# Designing a minibinder for a PqqD family protein

The target is a PqqD family protein from Citromicrobium.

Target sequence: MGFSMVAEDAVIAREESALSSQVEDRVMIMNIDTGTYYEIDKSAARIWDMLEEPKSFGEICDTLCKAYEVERSQCGSDTSRFVEEMKDLGLLRVDS

Starting binder: MIKSFDDVIDKLEDDLSEEYKEYLKSQREELKEFVLMFEGSEEFKEYFKKLSDFFDKLESGTESIEDLIEELRELMKDASEALKEVRKERKQ

Predicted complex (target, then binder):
């Protein structure tokens, strides 16, 4: 029995205020509303790249599980935590 | 891992002055305008690449604190100069 912070059918999208550029295998992001810069690492950049278009939480997890050959519950937990952190920074939105 | 600009400034050695740290943080609004003005451009991409390289140098600890501070100063100057050129053109 698991407890997810993000619903499977929740739609995840980049905030319009989050402007980014790919640098090597990392991504630099600025929140235009707060004026703060962020750098995210390779694994987080993979999720960011997937969100060039809005995607459901389940779609993100399915893709990551397949790519990294990890348990779905682990993928869901790690992805959910990342999505919530980015939402708190104003870089992603979650529509459920 | 998520890193922020303010965290980077705070990690610089507490050796020079809090006044300078506050000056660097106060430049945030000018950088915001630069990003908005140049979004999607080659200048925007080059700036973020330089900022990423700066983060790597800071984490590696291979450069002196004086060199890192000067590099950060130049990044702020580049953004400020780009904005001045746009503002000058808008007055013509």
């Amino acid at each position: 029995m698991g407890f997810s912070m993000v619903a499977e059918d929740a739609v995840i999208a980049r905030e319009e205020s989050a402007l980014s550029s790919q640098v090597e295998d990392r991504v630099m992001i600025m929140n235009i509303d707060t004026g703060t810069y962020y750098e995210i690492d390779k694994s987080a950049a993979r999720i960011w790249d997937m969100l060039e278009e809005p995607k459901s939480f389940g779609e993100i997890c399915d893709t990551l599980c397949k790519a990294y050959e990890v348990e779905r519950s682990q993928c869901g937990s790690d992805t959910s935590r990342f999505v919530e952190e980015m939402k708190d920074l104003g870089l992603l939105r979650v529509d459920s | 891992m998520i890193k922020s600009f303010d965290d980077v400034i705070d990690k610089l050695e507490d050796d020079l002055s809090e006044e300078y740290k506050e000056y660097l943080k106060s430049q945030r609004e000018e950088l915001k305008e630069f990003v908005l003005m140049f979004e999607g451009s080659e200048e925007f991409k080059e700036y973020f690449k330089k900022l990423s390289d700066f983060f790597d140098k800071l984490e590696s600890g291979t450069e002196s604190i004086e060199d890192l501070i000067e590099e950060l100063r130049e990044l702020m100057k580049d953004a400020s100069e780009a904005l001045k050129e746009v503002r000058k053109e808008r007055k013509q």

All structures and binding effects here are computed estimates that only experiments could confirm.

## Binder helices 2 and 3 and the target's strands

The first mutant, p.Leu36Asn/p.Phe48Leu, is predicted to bind worse than the starting design, our initial baseline. Originally, binder Leu36 rests against target Ile32, and binder Phe48 covers target Ser20, Ser21, Met28 and Tyr37. Both swaps remove nonpolar surface, a plausible cost, but the mutant cannot be placed reliably enough to say more.

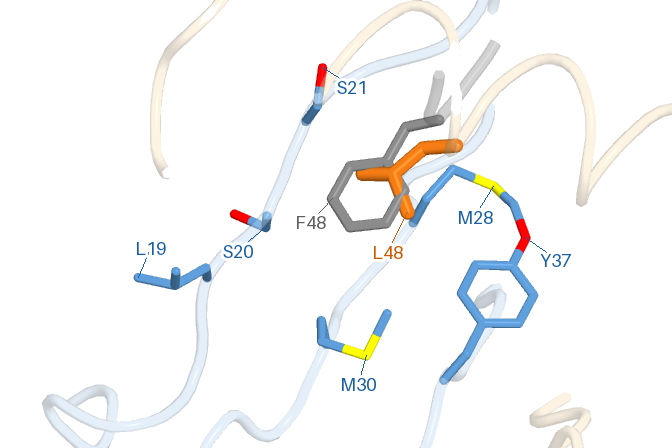
The p.Phe48Leu swap near target Ser21, Met28 and Tyr37, with the old side chain gray, the new one orange and target residues blue. Here and below, any dashes link polar atoms that lie close in one sampled model; the text counts only contacts that most of the models share.

With p.Leu36Phe/p.Ser52Arg, predicted binding hardly changes. Binder Phe36 only grazes target Leu19 and Ile32. In helix 3, Arg52 stays against target Val23 and Met28 and replaces serine's hydrogen bond to target Glu39 with salt bridges to Glu24 and Glu39. It also approaches the positive target Arg26, so attraction and repulsion may offset each other.

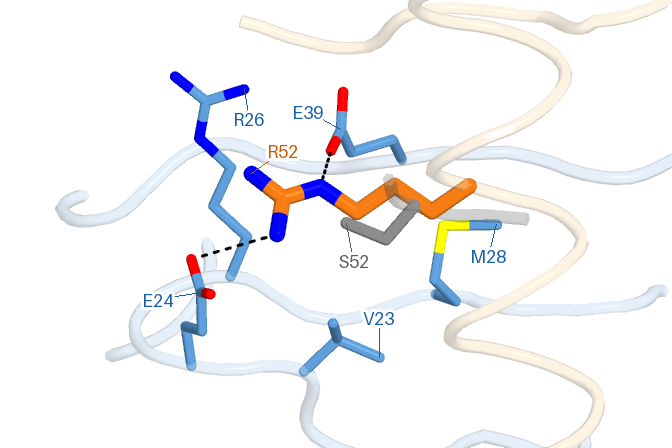
The p.Ser52Arg swap among target Val23, Glu24, Arg26, Met28 and Glu39.

## Around target Tyr37

The modelled interaction gets weaker with p.Phe5Asn/p.Tyr47Ser. In the baseline, binder Phe5 lies against target Tyr37 and shares a backbone hydrogen bond with it, while binder Tyr47 just brushes that residue. Replacing both rings with small polar groups may leave Tyr37 poorly covered, although the mutant's pose is too uncertain to confirm this.

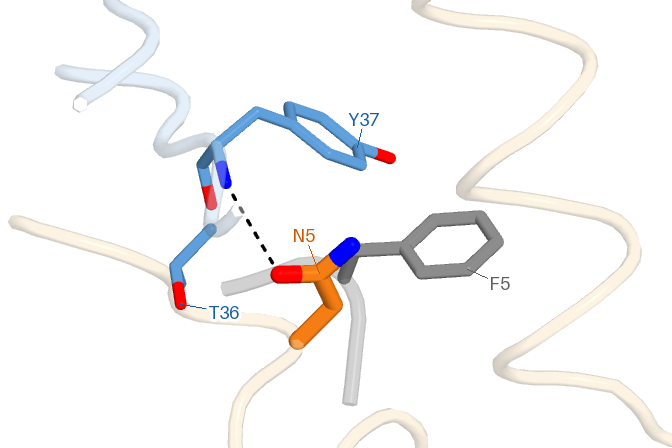
The p.Phe5Asn swap beside target Thr36 and Tyr37.

Next, p.Leu36Glu/p.Phe48Tyr is expected to reduce affinity. One swap puts a charge where leucine met target Ile32; the other adds a hydroxyl to the ring lying on target Met28 and Tyr37. Polar groups are costly to bury, which could matter here, but no dependable pose emerges.

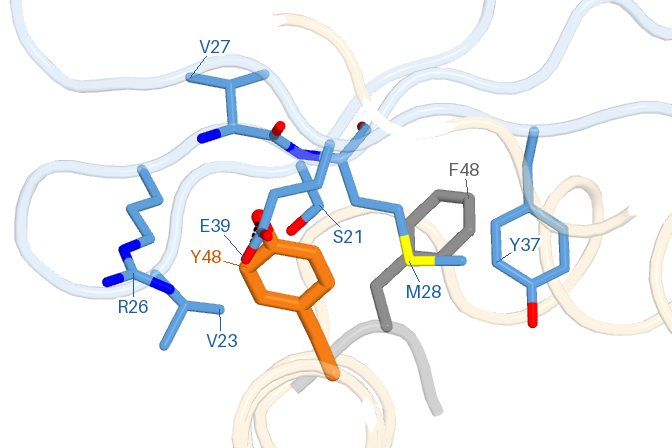
The p.Phe48Tyr swap with target Ser21, Val23, Met28 and Tyr37.

The mutant p.Tyr47His/p.Leu51Ile is predicted to bind much better and becomes the baseline. Where binder Tyr47 made only glancing contact, His47 sits against target Tyr37 and hydrogen-bonds to it. Binder Ile51 keeps leucine's contacts with target Met28 and Tyr37.

Elsewhere, binder Arg28 gains hydrogen bonds to target Thr36 and the Gly35 backbone, and Phe48 reaches target Ile29, while Leu31 eases away from target Tyr37. The compact, polar histidine ring and the branched isoleucine may together seat the helices better; their separate contributions are unknown.

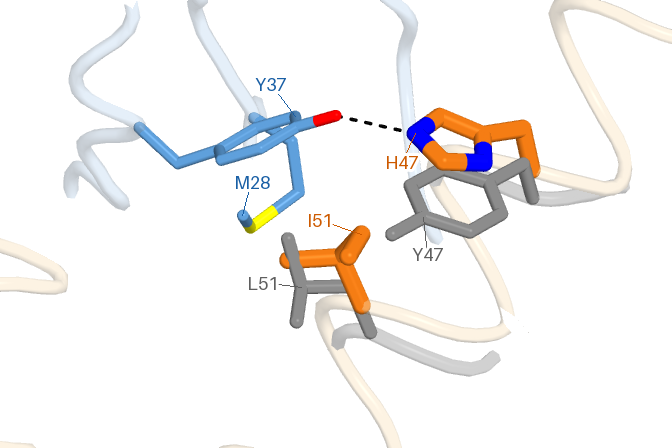
The p.Tyr47His/p.Leu51Ile swaps beside target Met28 and Tyr37.

## The edges of the target's sheet

For p.Asp6Asn/p.Phe44His, the prediction is worse binding. Binder position 6 loses a marginal contact with target Thr36. Binder Phe44 spreads over target Leu19, Ser20 and Ser21, whereas His44 offers a hydrogen bond to the Ser20 backbone instead, perhaps a poor exchange for that coverage. Binder Arg28 also loses its bond to target Thr36.

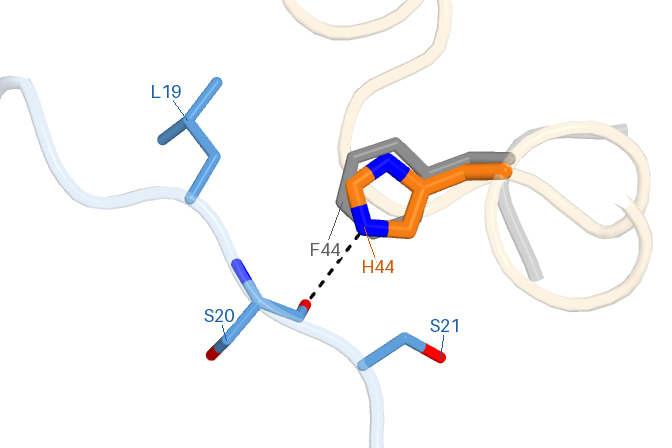
The p.Phe44His swap next to target Leu19, Ser20 and Ser21.

The pair p.Lys3Gly/p.His47Phe is predicted to be severely damaging. In the baseline, binder Lys3 pairs with target Glu39 through its backbone and a salt bridge. Glycine removes the charge and may loosen this short strand, while phenylalanine cannot reproduce the hydrogen bond from binder His47 to target Tyr37. Without a trustworthy pose, both explanations remain inferences.

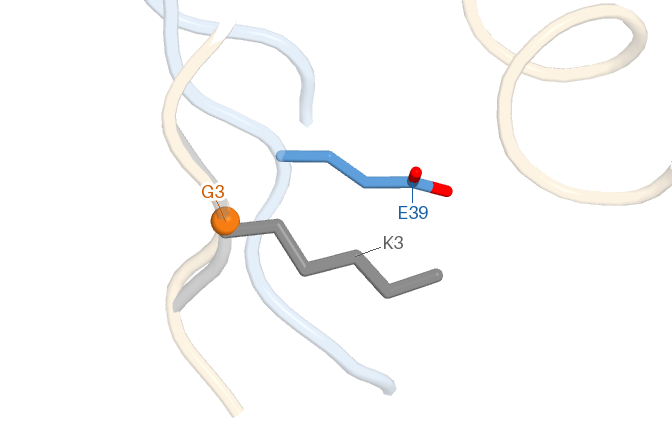
The p.Lys3Gly swap opposite target Glu39.

## Between target Leu19 and Tyr37

The modelled interaction also gets much weaker with p.Glu39Asp/p.Phe48Tyr. Binder Asp39 still touches target Leu19, as glutamate did. Tyr48 forms hydrogen bonds to the backbone of target Leu19 and Met30, but gives up phenylalanine's packing against Ile29 and Met30. Binder Arg28 loses its bond to target Gly35. Both mutants containing Tyr48 fare worse, suggesting that the hydroxyl fits poorly, though each carries a second swap.

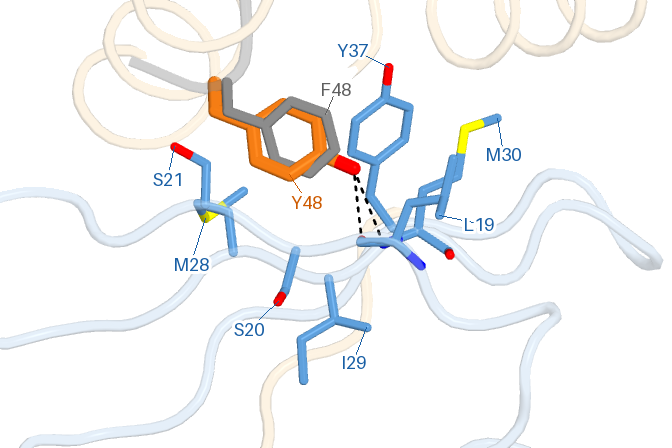
The p.Phe48Tyr swap surrounded by target Leu19, Met28, Ile29, Met30 and Tyr37.

A large loss of affinity is expected from p.Arg28Glu/p.Leu31Tyr. Binder Tyr31 meets target Met30 and Tyr37 more fully than leucine and hydrogen-bonds to Tyr37. However, Glu28 cannot donate arginine's bonds to target Gly35 and Thr36, and binder Lys32 loses its hold on target Met30, Asp33 and Gly35. Disruption along helix 2 seems to outweigh the gains, including new contacts from binder Phe5 and Asp6.

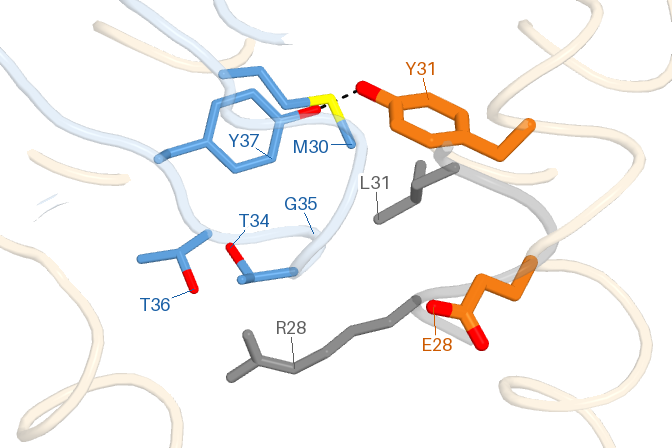
The p.Arg28Glu/p.Leu31Tyr swaps near target Met30, Gly35, Thr36 and Tyr37.

## The binder's scaffold and N-terminal strand

The mutant p.Leu24Ile/p.Glu30Met is predicted to be advantageous, and both swaps join the baseline. Neither of these helix 2 positions keeps steady contact with the target, before or after. An effect on the binder's own fold is possible, but the contacts do not explain the gain.

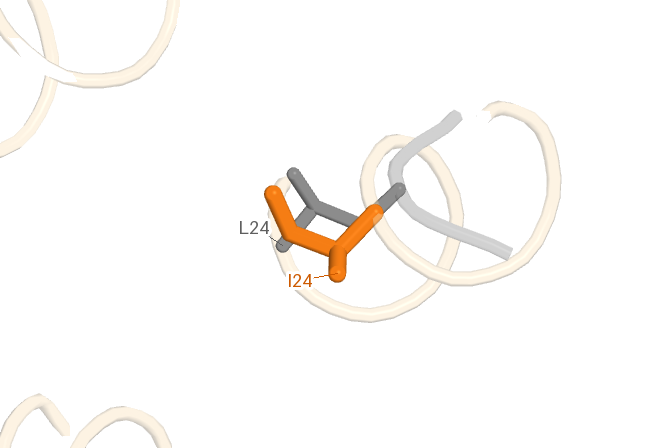
The p.Leu24Ile swap, with no target residue close enough to draw.

The combination p.Met1Pro/p.Lys3Arg is predicted to be tolerated, with no clear benefit. The backbone hydrogen bonds from binder positions 1 and 3 to target Asp41 and Glu39 survive, as suits pairing through the main chain. Arg3 adds a salt bridge to target Glu39 that lysine lacks in this baseline, but its closeness to target Arg26 may cancel the gain.

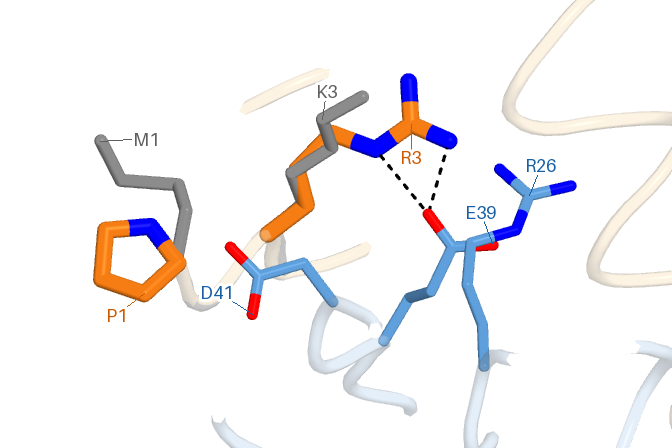
The p.Met1Pro/p.Lys3Arg swaps alongside target Arg26, Glu39 and Asp41.

Predicted binding worsens with p.Asp15Gln/p.Glu70Asp. These positions, in binder helices 2 and 4, have no lasting target contact in either form. Even so, binder Arg28 and Lys32 lose their hydrogen bonds to target Gly35, Thr36 and Asp33, while Phe48 gains contact with target Leu19. Any effect appears indirect, and its route is unclear.

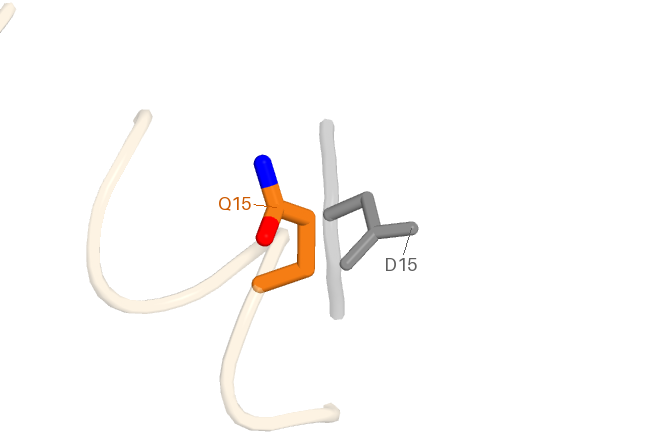
The p.Asp15Gln swap, with the old binder laid onto the new pose and no target residue near enough to show.

## Contacts along the target's sheet

The modelled interaction stays about level with p.Leu31Gln/p.Lys49Arg. Binder Gln31 hydrogen-bonds to target Tyr37, which leucine only skimmed, and position 49 remains at the fringe of target Val23. Meanwhile, binder Arg28 loses its bonds to target Gly35 and Thr36, and His47 no longer lies against target Tyr37. Losing the Arg28 bonds therefore need not lower predicted affinity, perhaps because other contacts compensate.

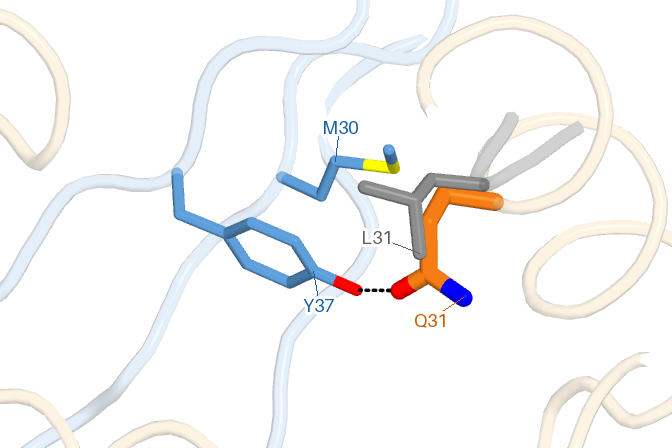
The p.Leu31Gln swap beside target Met30 and Tyr37.

The mutant p.Lys3Arg/p.Glu39Leu is predicted to bind far worse. Binder Arg3 behaves as before, bridging to target Glu39 near Arg26. Binder Leu39 moves from glutamate's place on target Leu19 to Ser20 and Ser21, and binder Phe5, Phe44 and Phe48 lose contact with target Tyr37, Leu19 and Met30, respectively. Since Arg3 is tolerated in another pairing, suspicion falls on Leu39, which may unsettle the nearby rings.

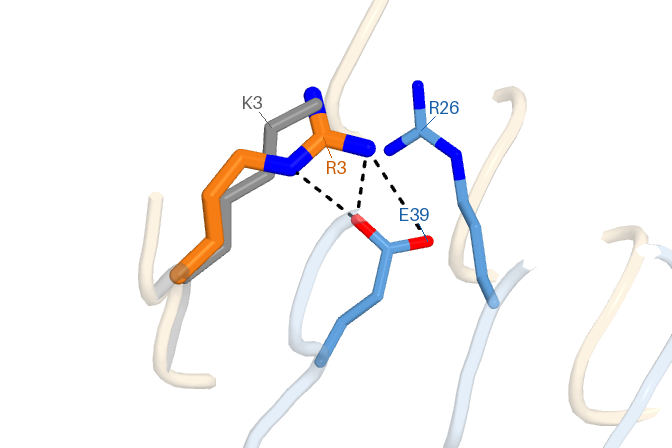
The p.Lys3Arg swap near target Arg26 and Glu39.

Lower affinity is expected for p.Lys45Leu/p.Ile51Met. Binder position 45 makes only slight contact with target Ser21 either way. Met51 keeps isoleucine's contact with target Tyr37 but loses Met28. Leucine and isoleucine both reach the two residues, so a branched side chain may fill this space better than flexible methionine.

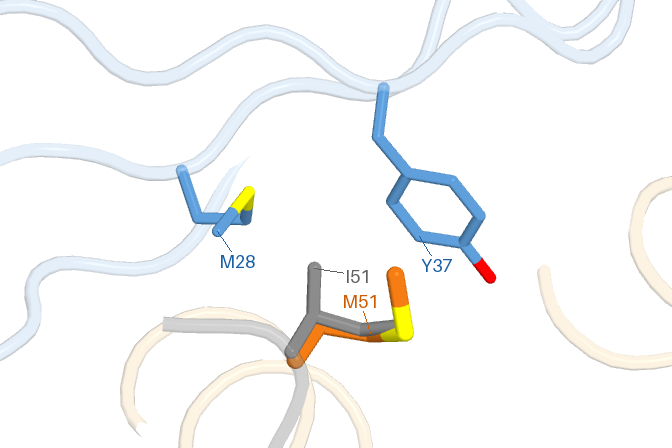
The p.Ile51Met swap against target Met28 and Tyr37.

The pair p.Met1Phe/p.Asp56Arg is predicted to be damaging. Binder Phe1 retains the backbone bond to target Asp41 and adds contact with target Ala44 and Phe82. At binder position 56, however, a salt bridge with target Arg26 turns into a meeting of like charges. Nearby, binder Ser52 loses its bond to target Arg26 and Phe55 leaves target Met28, making the charge reversal the likelier cause.

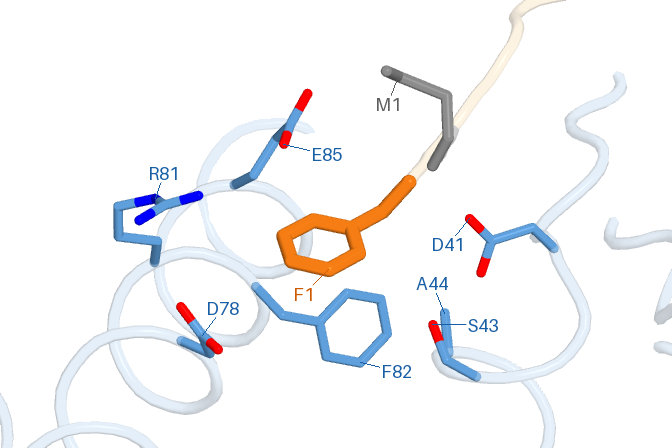
The p.Met1Phe swap near target Asp41, Ala44 and Phe82.

## The final design

The best design carries p.Leu24Ile/p.Glu30Met/p.Tyr47His/p.Leu51Ile. It is predicted to bind much better than the start, with a confidently modelled interface.

Final binder: MIKSFDDVIDKLEDDLSEEYKEYIKSQREMLKEFVLMFEGSEEFKEHFKKISDFFDKLESGTESIEDLIEELRELMKDASEALKEVRKERKQ

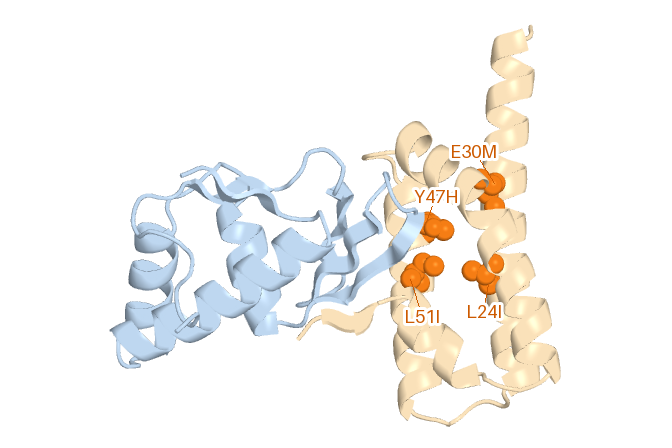
The final complex, with the target pale blue, the binder pale orange and side chains that differ from the start as orange spheres.

## What this target wants from a binder

The predictions favor a largely nonpolar cover over target Met28, Met30 and Tyr37. Binder Phe48 is central, supported by aromatic Phe5 and Phe55 and branched Ile51, with His47 adding a hydrogen bond to target Tyr37. Binder Phe44, Val35 and Glu39 extend the cover to target Leu19, and nonpolar Leu36 meets target Ile32.

The binder's N-terminus pairs through its backbone with target Tyr37, Glu39 and Asp41. Binder Ile2, never varied here, tucks against target Tyr38, Ile40, Phe82, Met86 and Leu89. Around the rim, the models favor hydrogen-bond donors at binder positions 28 and 32, and an acid at 56 facing target Arg26.

Because swaps come in pairs, the cautions are provisional. The predictions argue against polar replacements for binder Phe5, Leu36 and Phe44, leucine or tyrosine at 48, glycine at 3, methionine at 51, aspartate or leucine at 39, and charge reversal at 28 or 56. They also discourage buying a new hydrogen bond at the cost of existing packing.